# Reshaping an antibody Fv against an archaeal nucleotidyltransferase domain

The starting design was an antibody Fv set against a nucleotidyltransferase domain-containing protein from a Thermoprotei archaeon. All structures and binding outcomes here were computed, not measured.

Target: MRLQSTFRYYKLSKEEKERLIKRLNSILREHEEILLAVLYGSFIELDQFRDIDIAVYIPRYDLNALFSISNILEESLQYPVDITPLQEIPPEQRLRLLTHGLIIIERIPGLYEALIKQSLDEITLMNMSGNV

Starting design: VH: QVQLQQSDAELVKPGASVKISCKASGYTFTDYLIHWAKQKPEQGLEWIGYINPDTGTTKYNEKFKGKATLTADKSSSTAYMQLNSLTSEDSAVYFCKRENPGHWGQGTTLTVSS VL: DIQMTQSPASLSVSVGETVTITCRASENIYNYLAWYQQKQGKSPQLLVYAASFLADGVPSRFSGSGSGTQYSLKINSLQSEDFGSYYCQHYVRYPHTFGGGTRLEIK

Predicted complex (target, then binder):
């Protein structure tokens, strides 16, 4: 039985985070189906973090495959890693992470902008249906 | 300018091994995967596998497992492909390629003849 | 493994004509498709990636299109330097398989 320390906060120097980001990027690049990857959450924004949050865009994603990738990253980095498909993130949160997160992979010109526009359109549609 | 310079053509006997090199310049070698491909006139292009020069991680097309071994040397920015137990079916041009969007090496012709 | 079926295998055309080469995947490849040009005795060169994006320096007479399992490379107003072989390759998952190629010849 494996005990997980999900309540542990980690604190790393800027240099330590940069080394982790480089290793994250290197491993994620082996998965060429990942068209966009965004690092977000407390790892990027705060002094302390519980896990490393990554949002990915894969048109045909498989949650078991993403879980396997997160396990590879956790084993290599020795920190909890959570990979979430952008399609599973609510549009307001998706917009925030796209605009405030760190883009570490972008393989298709215009995809990032298209995803921002899609998120804005979804938010607008939700607001318009509230007015009907 | 990105360049992948491959080693010279090889003429070898059946049963031997050969090691083809692919020297990278014009970019940070460890930032990109290196893929390998085989080309025979009658069969076109076949993907052999990749190596991640940063981690040493490899992945192979099942057809080439046991035939090809991919390695990389960070200090010389050079990727290698070793081909073992050569037969005439291994006579081909072999290319290295940086991951998409790809830059290709110039190719290395391997001729296996008795 | 995803099989890539490319057609035609060869084509004889004149300068100035419009050519369409097709590539069909055995399953959806979600626009994870590259097109390469290979001139005699040379290495392949990237023309198109992500099904429809032109690589830097590629003339606008080339265009890629398609979705799902059906993809095409179109060459408008063929030039003498366009003769050679063309290959598609998917990269949706490993192995990254190529189409069988299309030889484009002057006639």
């Amino acid at each position: 039985m494996r005990l997980q320390s999900t309540f542990r906060y980690y604190k790393l120097s800027k240099e330590e985070k940069e080394r982790l980001i480089k290793r994250l990027n290197s491993i994620l690049r082996e998965h060429e189906e990942i068209l966009l990857a965004v690092l977000y959450g407390s790892f990027i924004e705060l002094d302390q973090f519980r896990d490393i949050d990554i949002a990915v865009y894969i048109p045909r994603y498989d949650l078991n495959a993403l879980f396997s990738i997160s396990n590879i990253l956790e084993e290599s980095l020795q920190y909890p890693v959570d990979i979430t498909p952008l399609q599973e993130i609510p549009p307001e949160q998706r917009l925030r992470l796209l605009t405030h997160g760190l883009i570490i992979i972008e393989r298709i010109p215009g995809l990032y902008e298209a995803l921002i526009k899609q998120s804005l359109d979804e938010i607008t549609l939700m607001n318009m249906s509230g007015n009907v | 300018q990105v360049q992948l310079q491959q080693s010279d053509a090889e003429l070898v006997k059946p049963g031997a091994s050969v090691k083809i090199s692919c020297k990278a310049s014009g970019y940070t070698f460890t930032d990109y995967l290196i893929h390998w491909a085989k080309q025979k006139p009658e069969q076109g292009l076949e993907w052999i596998g990749y190596i991640n020069p940063d981690t040493g991680t490899t992945k192979y097309n099942e057809k080439f497992k046991g035939k090809a071994t991919l390695t990389a040397d960070k200090s010389s920015s050079t990727a290698y492909m070793q081909l073992n137990s050569l037969t005439s079916e291994d006579s081909a041009v072999y290319f290295c390629k940086r991951e998409n969007p790809g830059h290709w090496g110039q190719g290395t012709t391997l001729t296996v003849s008795s | 493994d995803i099989q890539m079926t490319q057609s035609p295998a060869s084509l004889s055309v004149s300068v100035g004509e419009t050519v369409t080469i097709t590539c069909r995947a055995s399953e959806n490849i979600y626009n994870y498709l590259a097109w390469y040009q290979q001139k005699q005795g040379k290495s392949p060169q990237l023309l198109v990636y992500a099904a429809s994006f032109l690589a830097d320096g590629v003339p606008s007479r080339f265009s890629g299109s398609g979705s799902g399992t059906q993809y095409s490379l179109k060459i408008n107003s063929l030039q003498s330097e366009d003769f050679g072989s063309y290959y598609c390759q998917h990269y949706v998952r490993y192995p990254h398989t190529f189409g069988g190629g299309t030889r484009l010849e002057i006639k």

Numbering runs sequentially along each chain. Binder residues are labelled heavy or light, and all others belong to the target.

The heavy chain lay against the helix carrying Ser26, Arg29 and Glu30, with CDR-H2 hydrogen-bonding to Ser26 and Glu30. Heavy His35 bonded to Glu32 in the following loop, and heavy Glu99 formed salt bridges with Arg29 and Arg107. Light-chain aromatics covered Glu33, Leu35, Pro59, Arg60, Ile108 and Pro109. Each step was built on the incumbent, the best design so far.

## Step 1: heavy p.Leu33Arg + light p.Tyr30Phe + light p.Tyr94Phe

Compared with the incumbent, these changes produced far looser predicted binding, with no reliable pose. Heavy Leu33 had rested against Glu30 and Glu32, light Tyr30 against Pro59 and Arg60, and light Tyr94 had bonded to the Glu30 backbone. Phenylalanine cannot make that bond, and arginine may have been crowded despite its complementary charge.

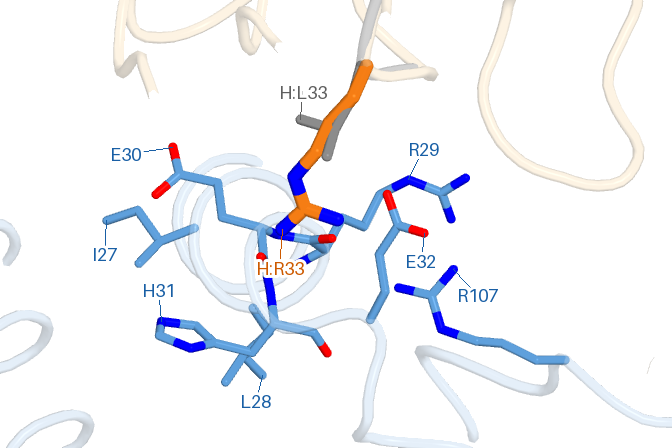
Heavy p.Leu33Arg overlaid on the earlier pose near Glu30 and Glu32, with the old side chain gray, the new orange and target residues blue. The close-ups each come from a single predicted structure, whose polar contacts are dashed; the text follows the consensus of the predictions, so the two can differ.

## Step 2: heavy p.His35Phe + light p.Glu27Arg

Relative to the incumbent, this pair made the modelled interaction much weaker and its geometry uncertain. Light Glu27 had only grazed Arg60, but heavy His35 had hydrogen-bonded to Glu32. A nonpolar ring would leave that carboxylate without its partner.

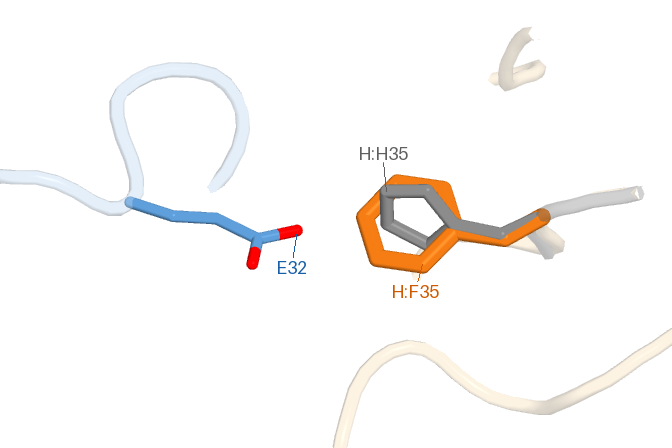
Heavy p.His35Phe overlaid on the earlier pose beside Glu32.

## Step 3: heavy p.Tyr50Lys + light p.Phe53Leu

This combination was predicted to be strongly unfavorable for binding, and no dependable pose emerged. Heavy Tyr50 had packed against Glu30 and light Phe53 against Ile108, both from CDR2 loops. Flexible lysine and smaller leucine may have replaced those broad rings poorly.

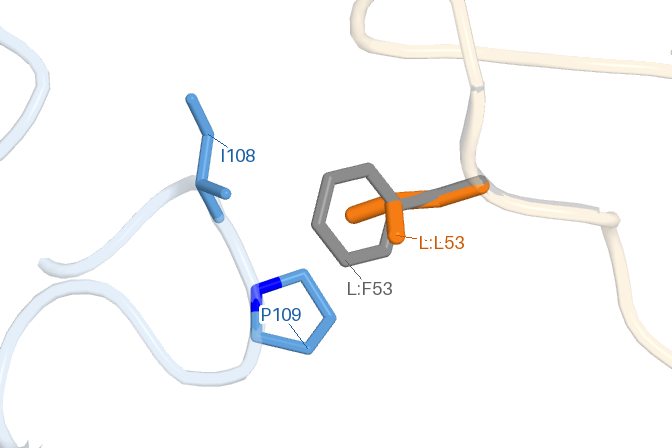
Light p.Phe53Leu overlaid on the earlier pose near Ile108 and Pro109.

## Step 4: light p.Tyr30Asn + light p.Asn31Ile

These CDR-L1 changes were a predicted gain for binding, and the variant became the incumbent. Light Asn30 kept the tyrosine's contact with Pro59 but released Arg60. Light Ile31 brushed Leu35, where asparagine had made no steady contact. A nonpolar side chain plausibly suited that leucine, although so faint a touch hardly explains the gain.

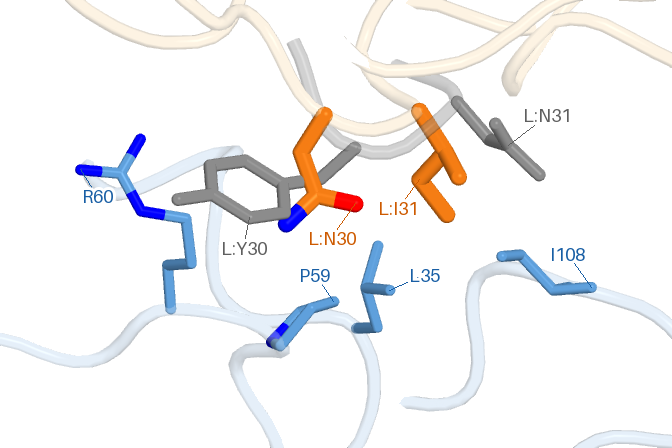
Light p.Tyr30Asn + light p.Asn31Ile among Leu35, Pro59 and Arg60.

## Step 5: heavy p.Asp31Gly + light p.Tyr49Asn + light p.Phe53Leu

As a result of these changes, predicted affinity decreased sharply. Heavy Gly31 retained a backbone bond to Arg29 but lost the salt bridge to Lys22 that aspartate made in the incumbent. Light Asn49, in the framework, and light Leu53 both touched Ile108, but neither covered Pro109 as the rings had. CDR-H2 also loosened its hold on Glu30, and new packing against Arg29 and Pro59 evidently did not compensate.

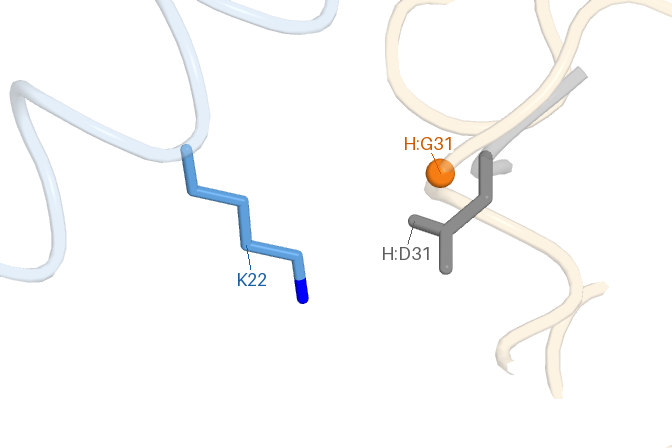
Heavy p.Asp31Gly beside Lys22.

## Step 6: heavy p.Thr55Ile + heavy p.Thr57Ser + heavy p.Asn100Pro

Next to the incumbent, this variant was predicted to bind better, and it was carried forward. Heavy Ile55 gave up a hydrogen bond to Glu30 and merely skimmed Ser26, Ile27 and Glu30. Heavy Ser57 bonded to Glu30 where threonine had packed, and heavy Tyr50 gained a bond to it too. Heavy Pro100, as marginal a contact as the asparagine, may have stiffened CDR-H3.

Meanwhile, heavy Tyr32 and heavy Glu99 lost their contacts with Arg29, and light Tyr32 left Pro59. No single change could be credited.

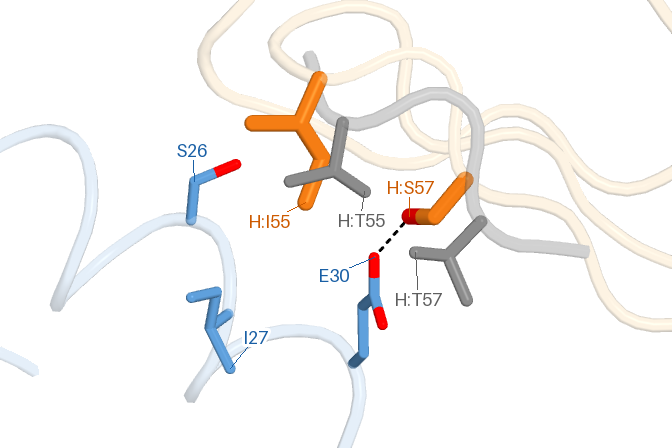
Heavy p.Thr55Ile + heavy p.Thr57Ser near Ser26, Ile27 and Glu30.

## Step 7: heavy p.Asp31Gly + heavy p.Leu33Phe + light p.Val92Tyr

Against the new incumbent, these changes gave much looser computed binding and no trustworthy pose. Glycine again removed the charge facing Lys22. Larger rings may also have crowded Glu30, where heavy Leu33 had packed, or Glu33, which light Val92 had skirted.

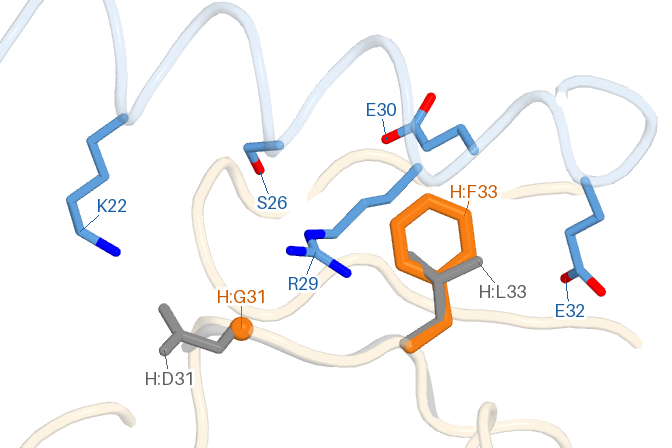
Heavy p.Asp31Gly + heavy p.Leu33Phe overlaid on the earlier pose near Lys22 and Glu30.

## Step 8: heavy p.Leu33Asp + heavy p.Glu99Tyr

This pair made the predicted interaction far weaker, leaving the pose unresolved. Replacing heavy Glu99 removed a like charge near Glu32, but aspartate put a new one where heavy Leu33 had met Glu30. One repulsion may have been traded for a worse one.

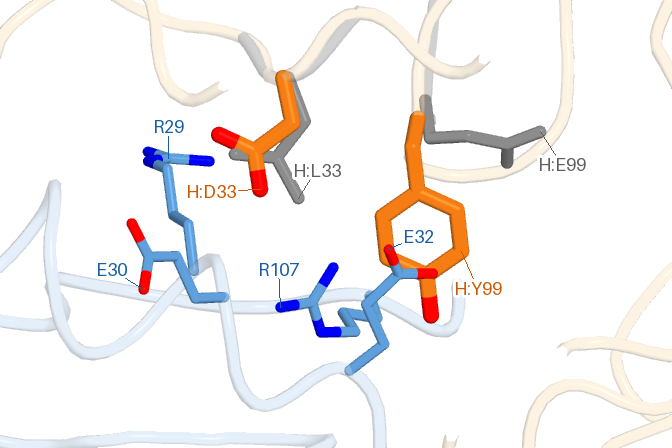
Heavy p.Leu33Asp + heavy p.Glu99Tyr overlaid on the earlier pose near Glu30 and Glu32.

## Step 9: light p.Ala50Lys + light p.Val92Pro

These changes were highly unfavorable for modelled binding, with no clear placement. Light Ala50 had only brushed Ile108, and light Val92 Glu33, so lost contacts explain little. Lysine may have suited the hydrophobic surface badly, or proline may have distorted CDR-L3.

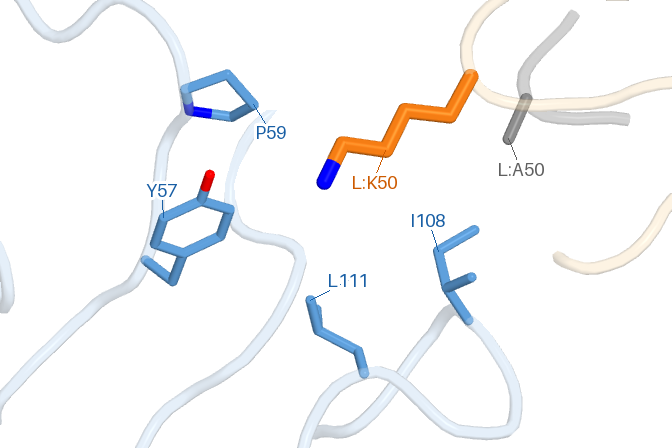
Light p.Ala50Lys near Pro59, Ile108 and Leu111.

## Step 10: heavy p.Asn52Leu + heavy p.Asp54Ser + light p.Tyr91Asp

This trio was a large predicted loss for binding and yielded no credible pose. Heavy Asn52 had hydrogen-bonded to Ser26 and Glu30, which leucine's side chain cannot do. Serine could not reproduce the salt bridge from heavy Asp54 to Lys22. Light Asp91 added negative charge where tyrosine had grazed Glu32.

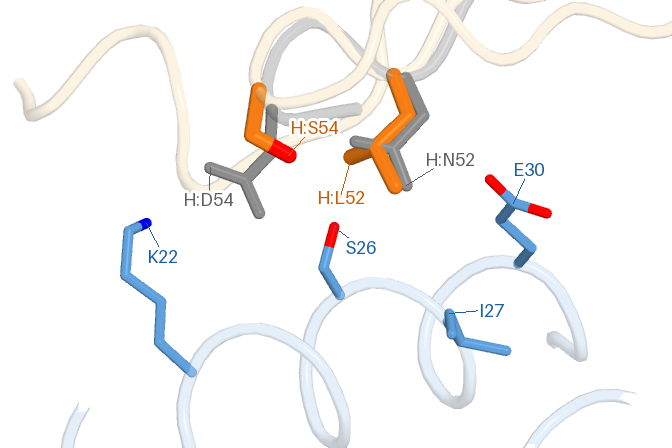
Heavy p.Asn52Leu + heavy p.Asp54Ser overlaid on the earlier pose near Lys22, Ser26 and Glu30.

## Step 11: heavy p.Asn52Lys + heavy p.Ser57Leu

With these changes, computed affinity fell steeply and the pose became uncertain. Both original residues had hydrogen-bonded to Glu30. Leucine has no donor in its side chain, and lysine, though oppositely charged to glutamate, probably could not mimic the compact amide linking Ser26 and Glu30.

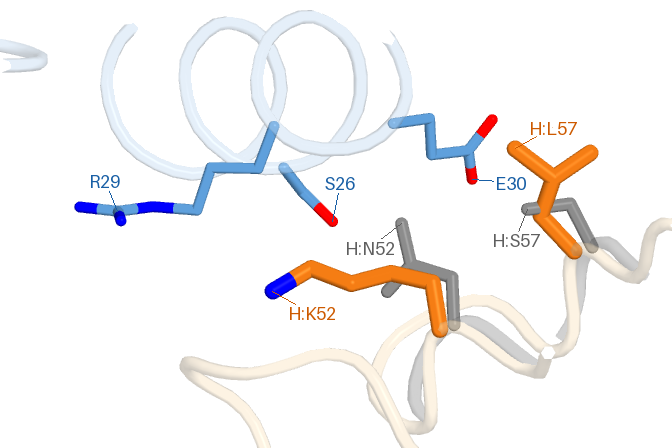
Heavy p.Asn52Lys + heavy p.Ser57Leu overlaid on the earlier pose near Ser26 and Glu30.

## Step 12: heavy p.Ser57Thr + light p.Asn30Tyr

This variant was predicted to bind about as well as the incumbent, which stayed in place. Heavy Thr57 preserved the hydroxyl bond to Glu30. Light Tyr30 packed against Arg60 instead of Pro59, which light Tyr32 picked up again. Unless these two reversions offset each other, the earlier gains probably owed more to the other changes.

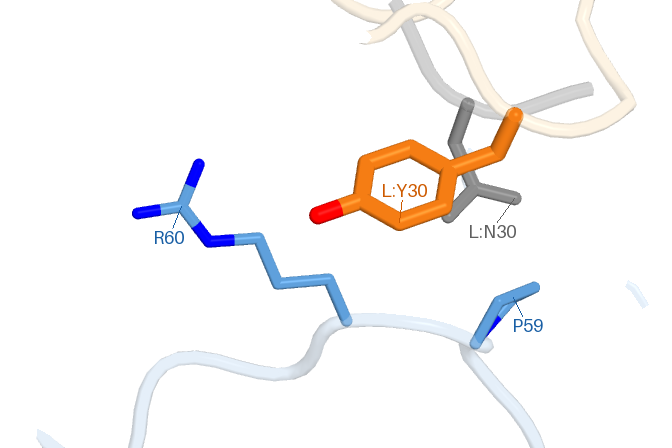
Light p.Asn30Tyr beside Pro59 and Arg60.

## Step 13: heavy p.Thr30Val + heavy p.Asp54Trp + light p.Ile31Leu

Compared with the incumbent, these changes produced far looser predicted binding, without a settled pose. Heavy Thr30 had hydrogen-bonded to Lys22, while heavy Asp54 had engaged both Lys22 and Ser26. Hydrophobic replacements likely deprived the lysine of partners. The light change was a modest swap at the edge of Leu35.

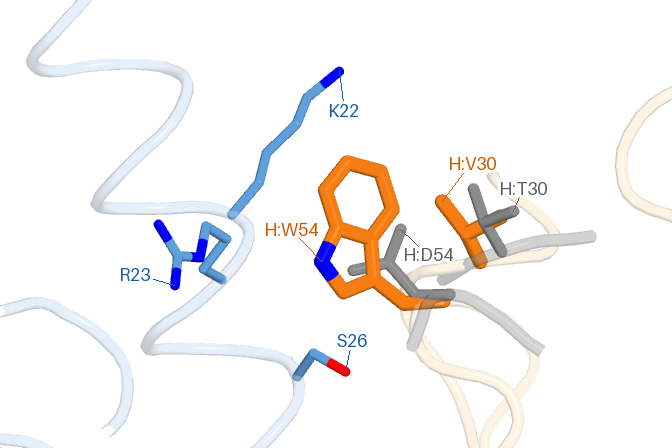
Heavy p.Thr30Val + heavy p.Asp54Trp near Lys22, Arg23 and Ser26.

## Step 14: heavy p.Leu33Ala + light p.Tyr94Phe

This pair made the modelled interaction much weaker, and the Fv could not be placed reliably. Alanine offered less surface to Glu30 than leucine had. Phenylalanine lacked the hydroxyl of light Tyr94, which in the incumbent bonded to Glu32 and the Glu30 backbone.

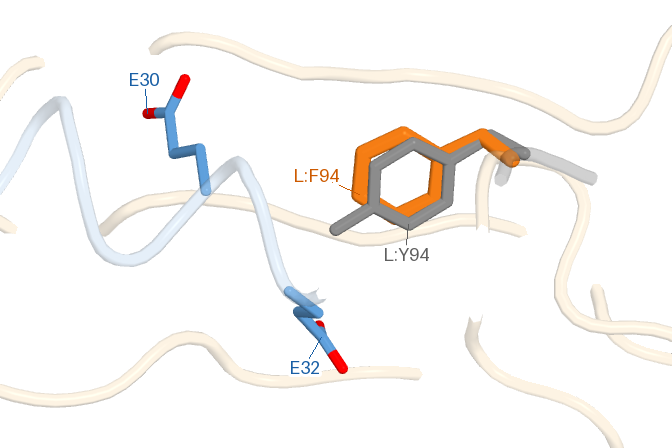
Light p.Tyr94Phe overlaid on the earlier pose near Glu30 and Glu32.

## Step 15: heavy p.Leu33His + heavy p.Asn52Thr + light p.Phe53Leu

This combination was predicted to be very unfavorable for binding, with no firm pose. Histidine put a polar ring where heavy Leu33 had packed against Glu30, and threonine may have been too short to span Ser26 and Glu30. Light Leu53 again removed a ring from Ile108.

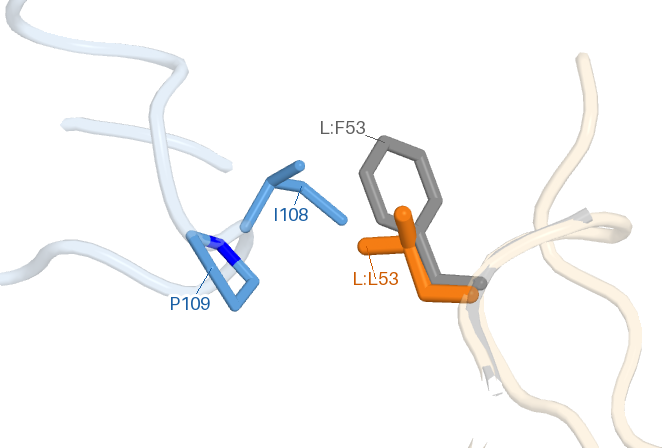
Light p.Phe53Leu overlaid on the earlier pose beside Ile108 and Pro109.

## Step 16: heavy p.Asp54Ser + light p.Tyr49Phe + light p.Tyr94Gly

These changes were a major loss for computed binding, and the pose was indeterminate. Light Phe49 retained the ring that had covered Ile108 and Pro109. Likelier causes were serine removing a charge facing Lys22 and glycine removing the side chain that reached Glu30 and Glu32.

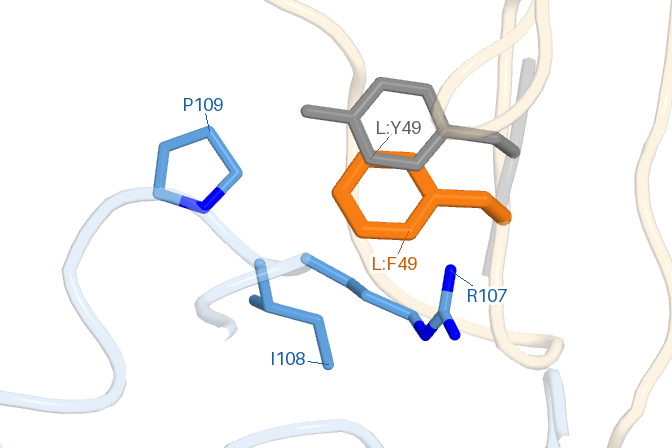
Light p.Tyr49Phe near Arg107, Ile108 and Pro109.

## What the predictions favor for this target

The best design came from step 6 and carried heavy p.Thr55Ile + heavy p.Thr57Ser + heavy p.Asn100Pro + light p.Tyr30Asn + light p.Asn31Ile. It was predicted to bind far better than the start, with a confidently modelled interface.

Final design: VH: QVQLQQSDAELVKPGASVKISCKASGYTFTDYLIHWAKQKPEQGLEWIGYINPDIGSTKYNEKFKGKATLTADKSSSTAYMQLNSLTSEDSAVYFCKREPPGHWGQGTTLTVSS VL: DIQMTQSPASLSVSVGETVTITCRASENINIYLAWYQQKQGKSPQLLVYAASFLADGVPSRFSGSGSGTQYSLKINSLQSEDFGSYYCQHYVRYPHTFGGGTRLEIK

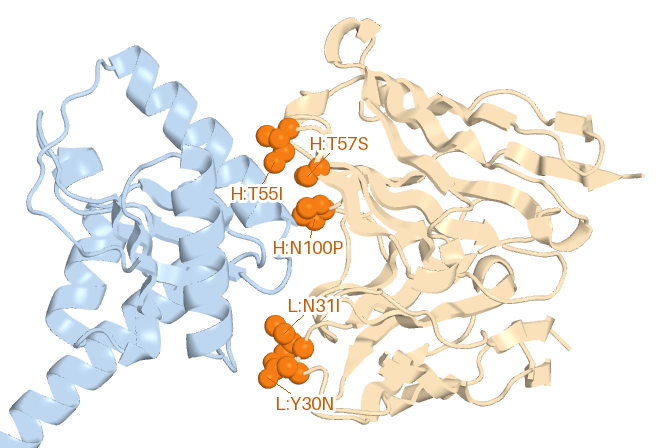
The final complex, with the target pale blue, the binder pale orange and side chains differing from the start as orange spheres.

Because changes always came in groups, each positional preference is an inference. The predictions favored neutral hydrogen-bond donors around Glu30 and Glu32: heavy His35, Tyr50 and Asn52, serine or threonine at heavy 57, and light Tyr94. Beside them, leucine appeared to fit heavy 33, since every variant replacing it fared far worse. Lys22 was best met by the acidic heavy Asp31 and Asp54 and the hydroxyl of heavy Thr30.

On the light side, the models favored aromatic rings at 49 and 53 over Ile108 and Pro109, with light Tyr32 lying against Glu33 and Leu35. Peripheral isoleucines at light 31 and heavy 55 were accommodated, and light 30 accepted asparagine or tyrosine.

The predictions argued against stripping polar partners from Lys22, Glu30 or Glu32, shrinking the rings over Ile108, or inserting lysine or arginine merely because a glutamate lies nearby.